Scientist: The target is a bacteriophage protein from Xenorhabdus: MGKYIVGYDGVDENNLVLVSTQISLDIDVSTLASASDFLTVLENNALIHAKGLYDGDGVTRIANVRIYQL

The starting binder is: SVSSLAKLRVGAMIADILKKNVGVPMEKVLRFVFAYSNEPFDSEVEFAERVLKALVDSGIITEEQARKTLEKVKAKLN

Co-folded model of the target and the binder:
């Protein structure tokens, strides 16, 4: 079981930073079927989180992702 | 330079290839992938080479396993 902090930016289609934020994850990477699938889930969850924080339209992607294991 | 997401996806390819073909636990690869993804690189291949070199230097994989893995990564990027 691992604990991670994932920092990232929510950006628009022109890479303008609209919000910078982070999430924490508790995950056992040994239970994952694939690392690629894990990153897809992580990217999707990060995008949903960033959209929820930015009071306005415009967040379409995440960028500048940094992952730190605690 | 290459985006953080591009590096992470290449790193995940390496982790998946090594788990399947060598039996390396995913966590051992991902710790290097996460650490190096925070650093700048000029290409996905350069990033892959750095991760694989770290795995060889740590005794986790052999030079031959690294070469074969790099070939597979290059094929997937094309």
């Amino acid at each position: 079981m691992g604990k991670y902090i994932v920092g990232y930016d929510g950006v628009d289609e022109n890479n303008l930073v609209l919000v910078s934020t982070q999430i924490s994850l508790d995950i056992d990477v040994s239970t994952l079927a694939s690392a690629s699938d894990f990153l897809t889930v992580l990217e999707n969850n990060a995008l949903i989180h960033a959209k929820g924080l930015y009071d306005g339209d415009g967040v379409t992607r995440i960028a500048n992702v940094r992952i730190y294991q605690l | 330079s290459v985006s953080s997401l591009a590096k992470l996806r290449v790193g995940a390819m390496i982790a998946d290839i090594l788990k399947k073909n060598v039996g390396v636990p995913m966590e051992k690869v991902l710790r290097f992938v996460f650490a190096y993804s925070n650093e700048p690189f000029d290409s996905e291949v350069e990033f892959a080479e750095r991760v694989l070199k770290a795995l060889v230097d740590s005794g986790i994989i052999t030079e031959e396993q690294a070469r074969k893995t790099l070939e597979k990564v290059k094929a997937k990027l094309n």

All structures and binding effects discussed here are computed, not measured.

Would D to W at position 16 make the binder hold the target more firmly?

Colleague: No, far less firmly, by prediction. In the binder's first helix, D16 rests against target S34 and A35 and hydrogen-bonds to S36 and the backbone of A35 and S36. With tryptophan, no reliable binding arrangement emerges, probably because the bulky ring cannot replace those bonds.

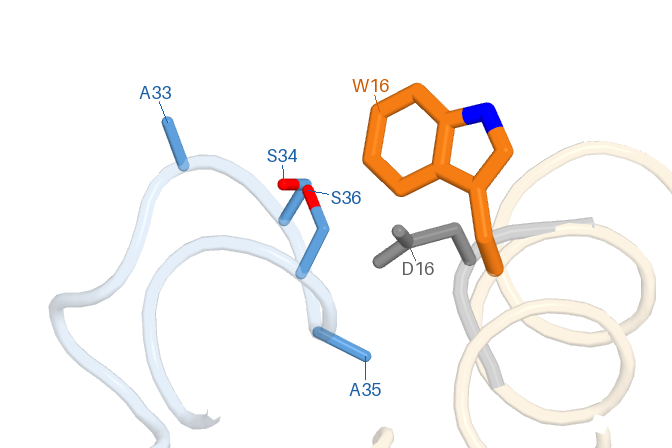
D to W at position 16, with the old side chain gray, the new one orange and target A33 to S36 blue. Only one of the repeated predictions is pictured each time, with dashes for its possible hydrogen bonds; the text counts only contacts that most of the models share.

Scientist: Does M to P at position 26 favour or disfavour binding?

Colleague: Neither, in the prediction. Binder M26, in the second helix, lies against target L32, S34 and A35, whereas proline only grazes V29 and L32. The contacts don't explain why that loss is tolerated.

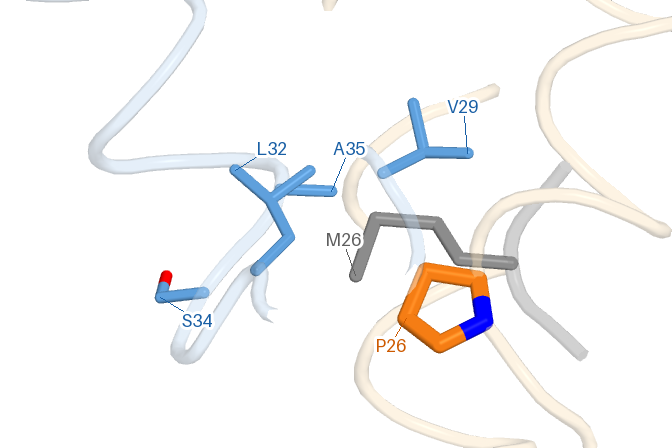
M to P at position 26, beside target V29, L32, S34 and A35.

Scientist: How would A to S at position 12 change engagement?

Colleague: Predicted engagement stays about level. Binder A12, in the first helix, touches target A35, S36 and L39. Serine keeps only A35, but may be small enough to fit without strain.

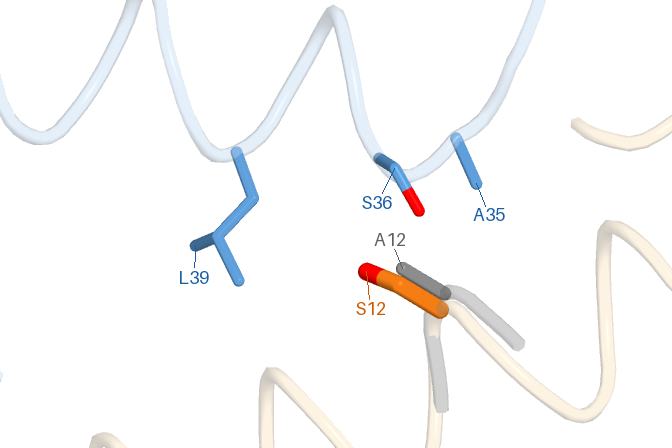
A to S at position 12, with target A35, S36 and L39.

Scientist: Does the candidate with D to L at position 16 retain less affinity than the baseline?

Colleague: Yes, far less is predicted, and the binder cannot be placed with confidence. Leucine is close to aspartate in size but cannot hydrogen-bond through its side chain, suggesting that this spot needs polar chemistry.

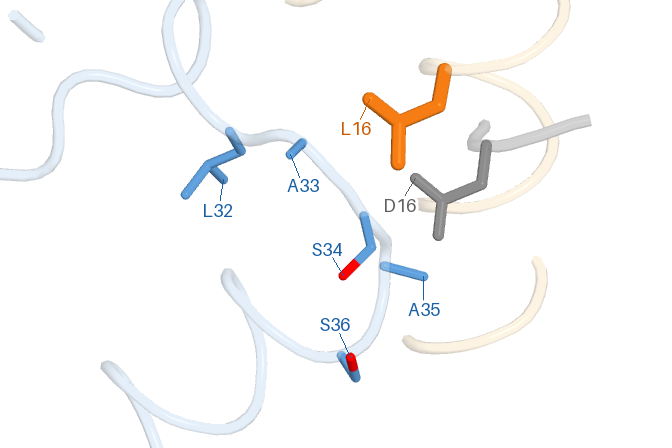
D to L at position 16, facing target L32 to S36.

Scientist: With K to Q at position 19, would the binder grip more firmly?

Colleague: No, the modelled grip is much as before. Binder K19, in the first helix, hydrogen-bonds to the backbone of target L32, while glutamine just brushes A33. That bond appears dispensable.

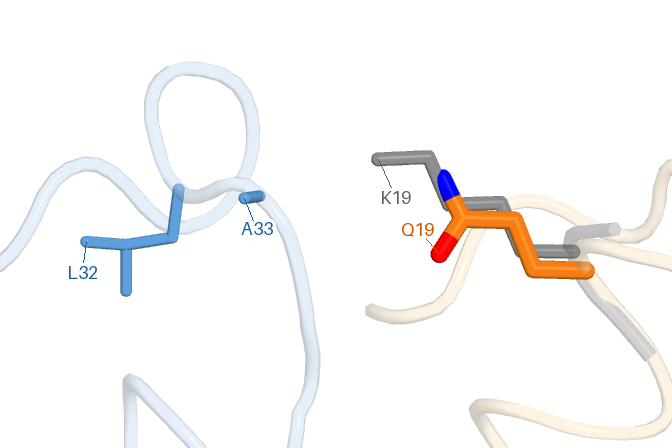
K to Q at position 19, near target L32 and A33.

Scientist: Is A to H at position 12 favourable or unfavourable for binding?

Colleague: It is predicted to be strongly unfavourable. Histidine keeps target A35 and L39 and trades S36 for F38, while binder K19 loses its backbone bond. Burying a polar ring among hydrophobic residues may be the cost.

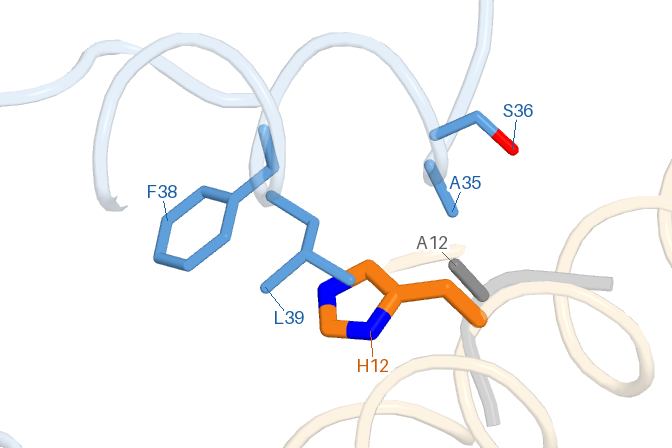
A to H at position 12, among target A35, S36, F38 and L39.

Scientist: What would A to F at position 12 do to engagement?

Colleague: Little change is expected. Phenylalanine meets the same target residues as histidine, so polarity seems a likelier problem there than size. Binder F34 gains target F38, but binder R9 loses its salt bridge to target E43, and such shifts may cancel.

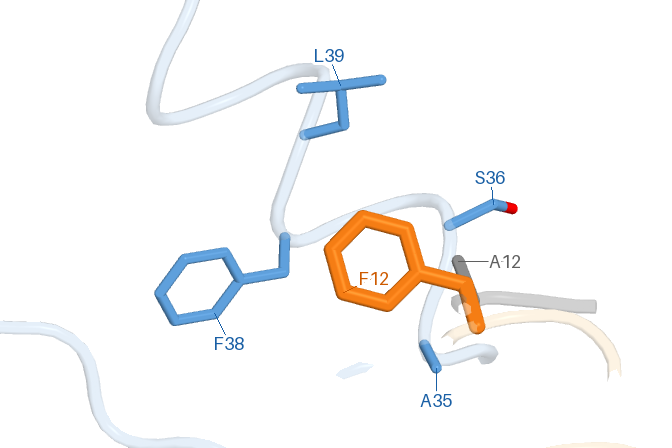
A to F at position 12, with target A35, S36, F38 and L39.

Scientist: Does R to P at position 31 leave less affinity than the baseline has?

Colleague: No, predicted affinity rises, and this candidate becomes the baseline. Binder R31, in the second helix, has no lasting target contact, and proline only skims target Q69. Binder F34 gains target F38, while binder A12, K19 and L30 shed contacts. Proline may adjust the helix, but the contacts leave the cause unclear.

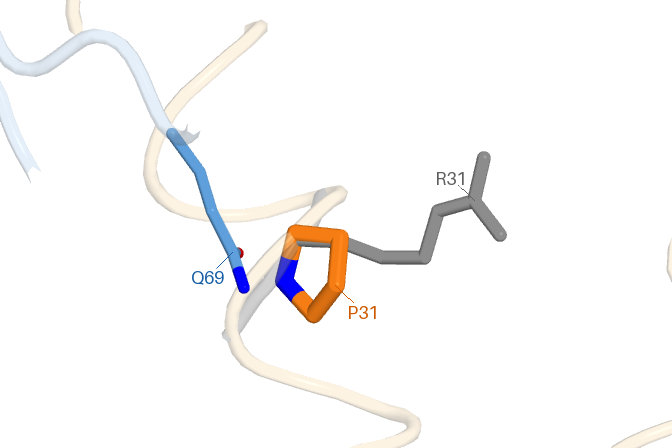
R to P at position 31, near target Q69.

Scientist: Would K to G at position 19 tighten the hold?

Colleague: No, the computed hold is about the same. In this baseline, binder K19 bonds to the backbone of target A33. Glycine gives that up, again suggesting that the lysine contributes little.

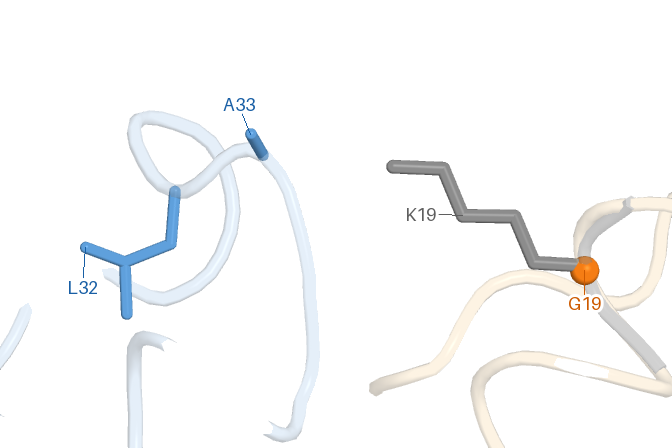
K to G at position 19, beside target L32 and A33.

Scientist: Does L to Y at position 8 help or hinder binding?

Colleague: It greatly hinders predicted binding. Binder L8, in the first helix, nestles among target L39, V65 and I67. Tyrosine keeps these, adding R66 and a hydrogen bond to the I67 backbone, but binder S4 loses its packing against target N64 and V65 and its bond to N64. The larger ring may pry that end of the helix away.

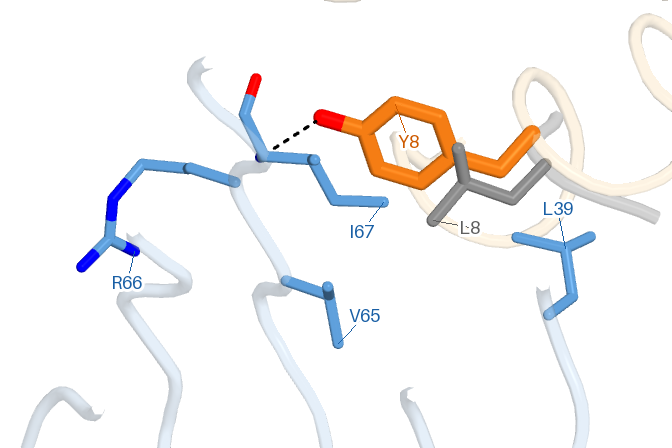
L to Y at position 8, among target L39, V65, R66 and I67.

Scientist: How does A to I at position 12 affect engagement?

Colleague: Modelled engagement hardly moves. Isoleucine retains target A35 and L39 and adds S36, though binder D16 loses a bond to S36 and binder L5 and L8 lose some packing. Extra hydrophobic bulk seems to bring no net gain.

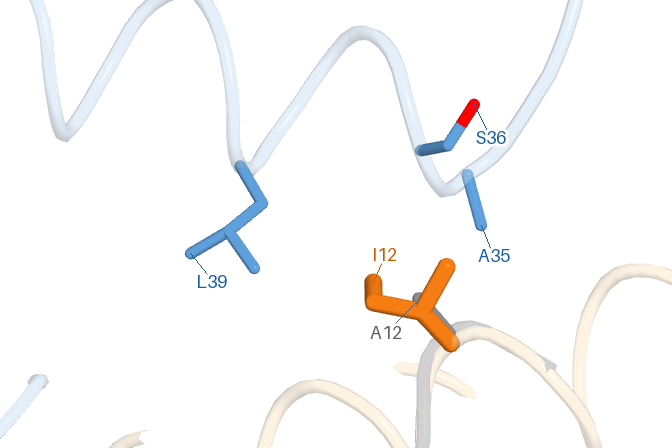
A to I at position 12, against target A35, S36 and L39.

Scientist: Is affinity lower with M to G at position 26?

Colleague: Yes, it is predicted to be lower. Binder M26 now covers target V29, L32, S34 and A35, and glycine keeps no steady contact. Unlike the tolerated proline, it offers no side-chain surface and adds flexibility, which may explain the difference.

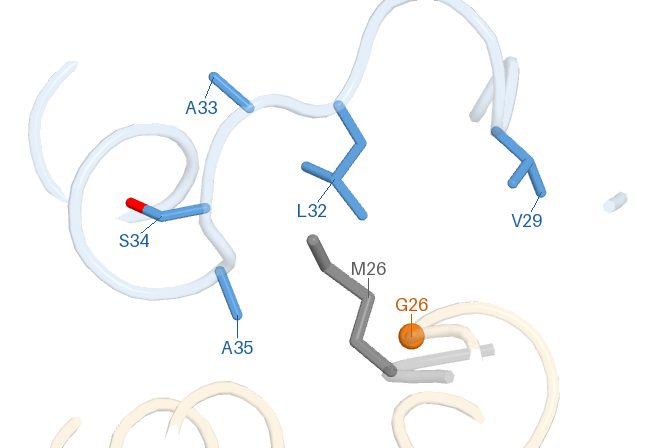
M to G at position 26, with target V29 and L32 to A35.

Scientist: Would the binder hold on more firmly with N to I at position 38?

Colleague: No, about as firmly, by prediction. Binder N38, in the second helix, contacts target R66 and Y68 and bonds to the I67 backbone. Isoleucine retains only R66, so the rest looks nonessential.

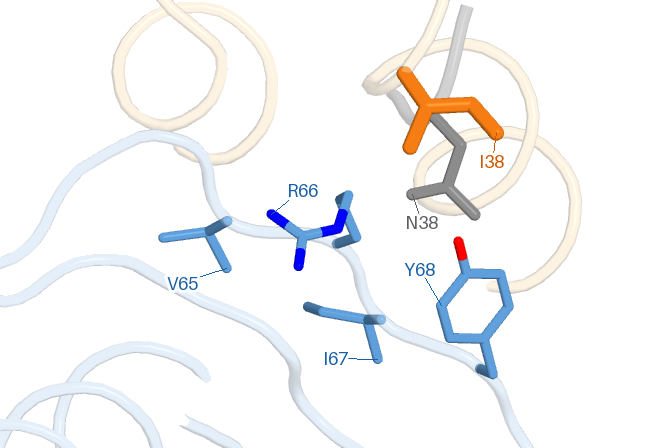
N to I at position 38, alongside target V65 to Y68.

Scientist: Does K to D at position 19 work for or against binding?

Colleague: Neither, as computed. Aspartate loses the bond to the backbone of target A33 and finds no stable partner. Even reversing the charge here seems to matter little.

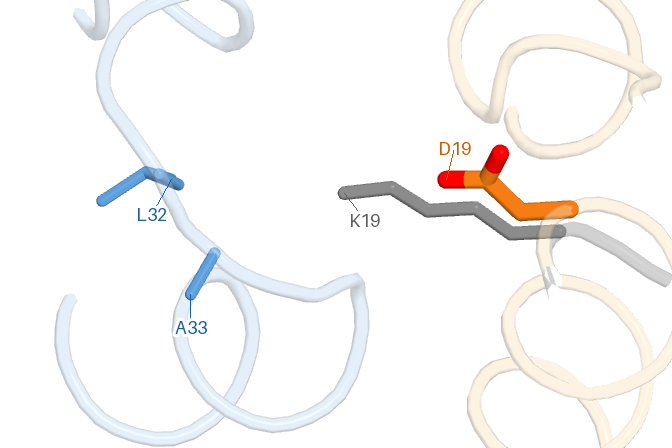
K to D at position 19, near target L32 and A33.

Scientist: How would M to Y at position 26 alter engagement?

Colleague: It strengthens predicted engagement, so Y26 joins P31 in the baseline. Tyrosine preserves the packing against target V29, L32, S34 and A35 and adds a hydrogen bond to the A35 backbone. Binder E27 gains target S30 and binder L30 gains target V29, although binder D16 loses its bonds to target S36. A ring with a polar tip plausibly suits this mix of hydrophobic side chains and accessible backbone.

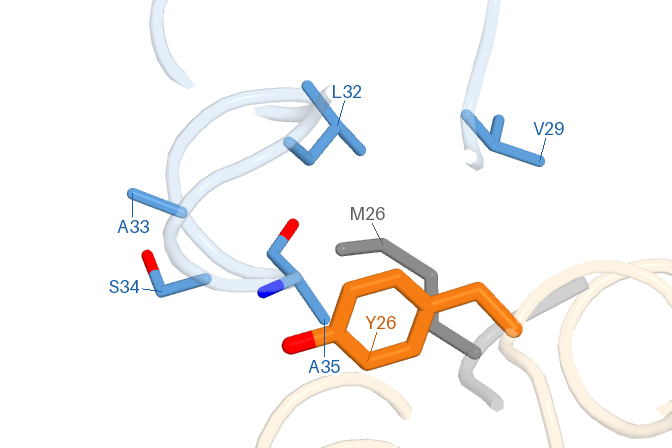
M to Y at position 26, against target V29 and L32 to A35.

Scientist: Does the candidate with Y to F at position 26 keep less affinity?

Colleague: Yes, less is expected. Phenylalanine touches the same residues but lacks the hydroxyl and the bond to target A35. The new contacts of binder E27 and L30 vanish too. Although binder D16 regains its bonds to target S36, the comparison points to the hydroxyl's value.

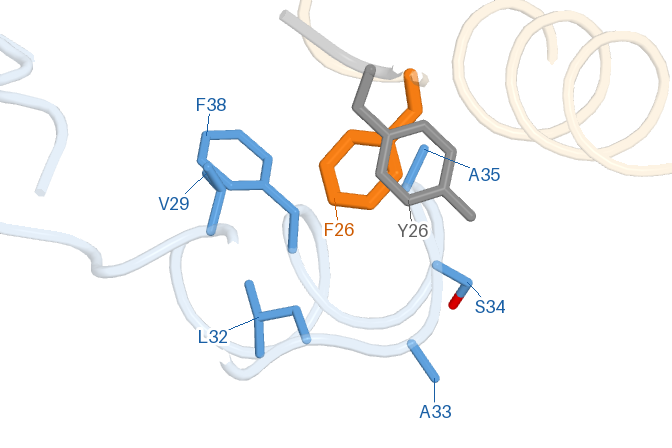
Y to F at position 26, with target V29, L32 to A35 and F38.

Scientist: Would A to E at position 6 give a firmer hold?

Colleague: No, the predicted hold is similar. Neither residue at this first-helix position makes sustained contact with the target, so the added charge probably has little to act on.

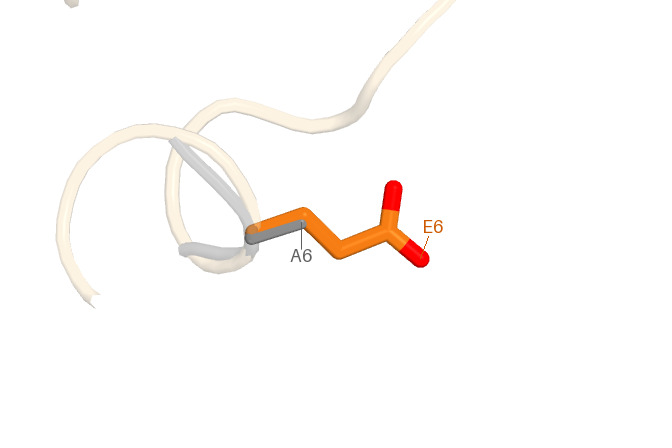
A to E at position 6, with no target residue close enough to draw.

Scientist: Does A to Q at position 15 favour or disfavour binding?

Colleague: It heavily disfavours modelled binding. Binder A15, in the first helix, lightly touches target A35, and glutamine presses against it more fully. Some contacts appear elsewhere, but binder S4 loses packing with target N64, and binder E27 leaves target V29 and S30. The longer side chain may act as a wedge.

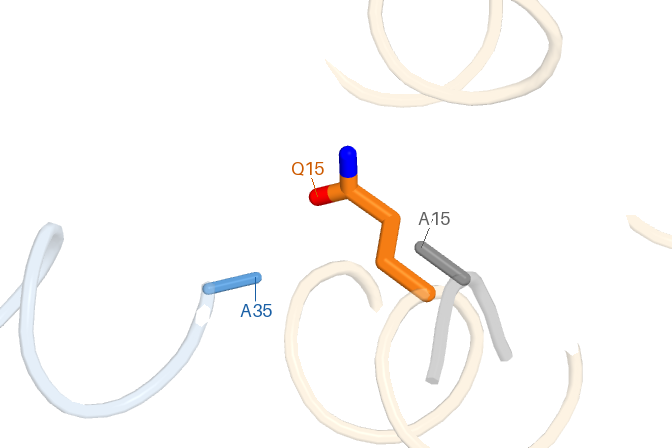
A to Q at position 15, facing target A35.

Scientist: What happens to engagement with Y to E at position 26?

Colleague: It weakens sharply in the prediction. Glutamate keeps only target L32, losing V29, S34 and A35 along with the backbone bond. A charged group probably suits this partly hydrophobic patch poorly.

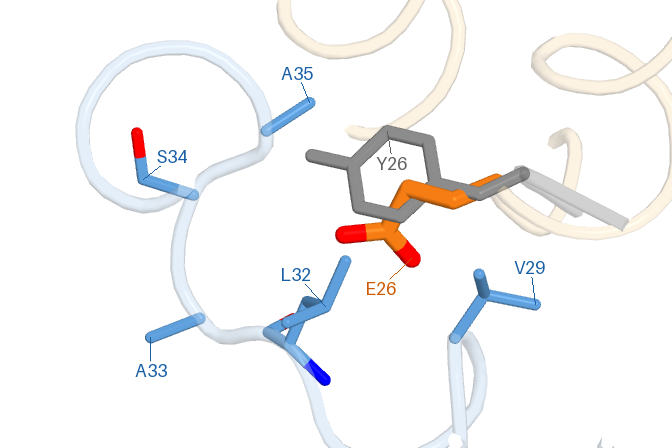
Y to E at position 26, beside target V29 and L32 to A35.

Scientist: Which design is best overall?

Colleague: The one carrying R to P at position 31 and M to Y at position 26. It is predicted to bind far better than the start, with a confidently modelled interface: SVSSLAKLRVGAMIADILKKNVGVPYEKVLPFVFAYSNEPFDSEVEFAERVLKALVDSGIITEEQARKTLEKVKAKLN

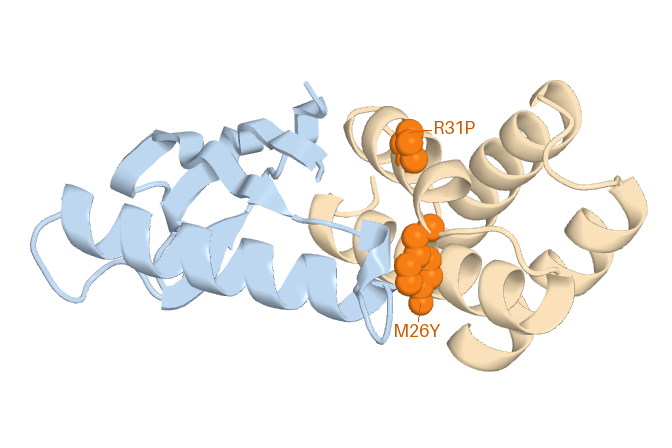
The final complex, with the target pale blue, the binder pale orange and the changed side chains as orange spheres.

Scientist: What does this target want from a binder?

Colleague: The predictions favour hydrophobic packing combined with hydrogen bonds to the target's backbone. Around target A35, they prefer aspartate at binder position 16, tyrosine at 26 and a small residue at 15. Binder L5 and L8 cover the hydrophobic surface around target V65, with binder S4 bonding to its backbone, and binder F34 meets target Y4, F38 and I67, though positions 4, 5 and 34 of the binder are untested. Proline is favoured at binder position 31, for uncertain reasons.

On the binder, the predictions argue against hydrophobic replacements at 16, tyrosine at 8, glutamine at 15, and glycine or glutamate at 26. Position 12 accepts small or hydrophobic side chains but not histidine, while 6, 19 and 38 tolerate the edits tried. A new contact is no sure gain, especially when it displaces others.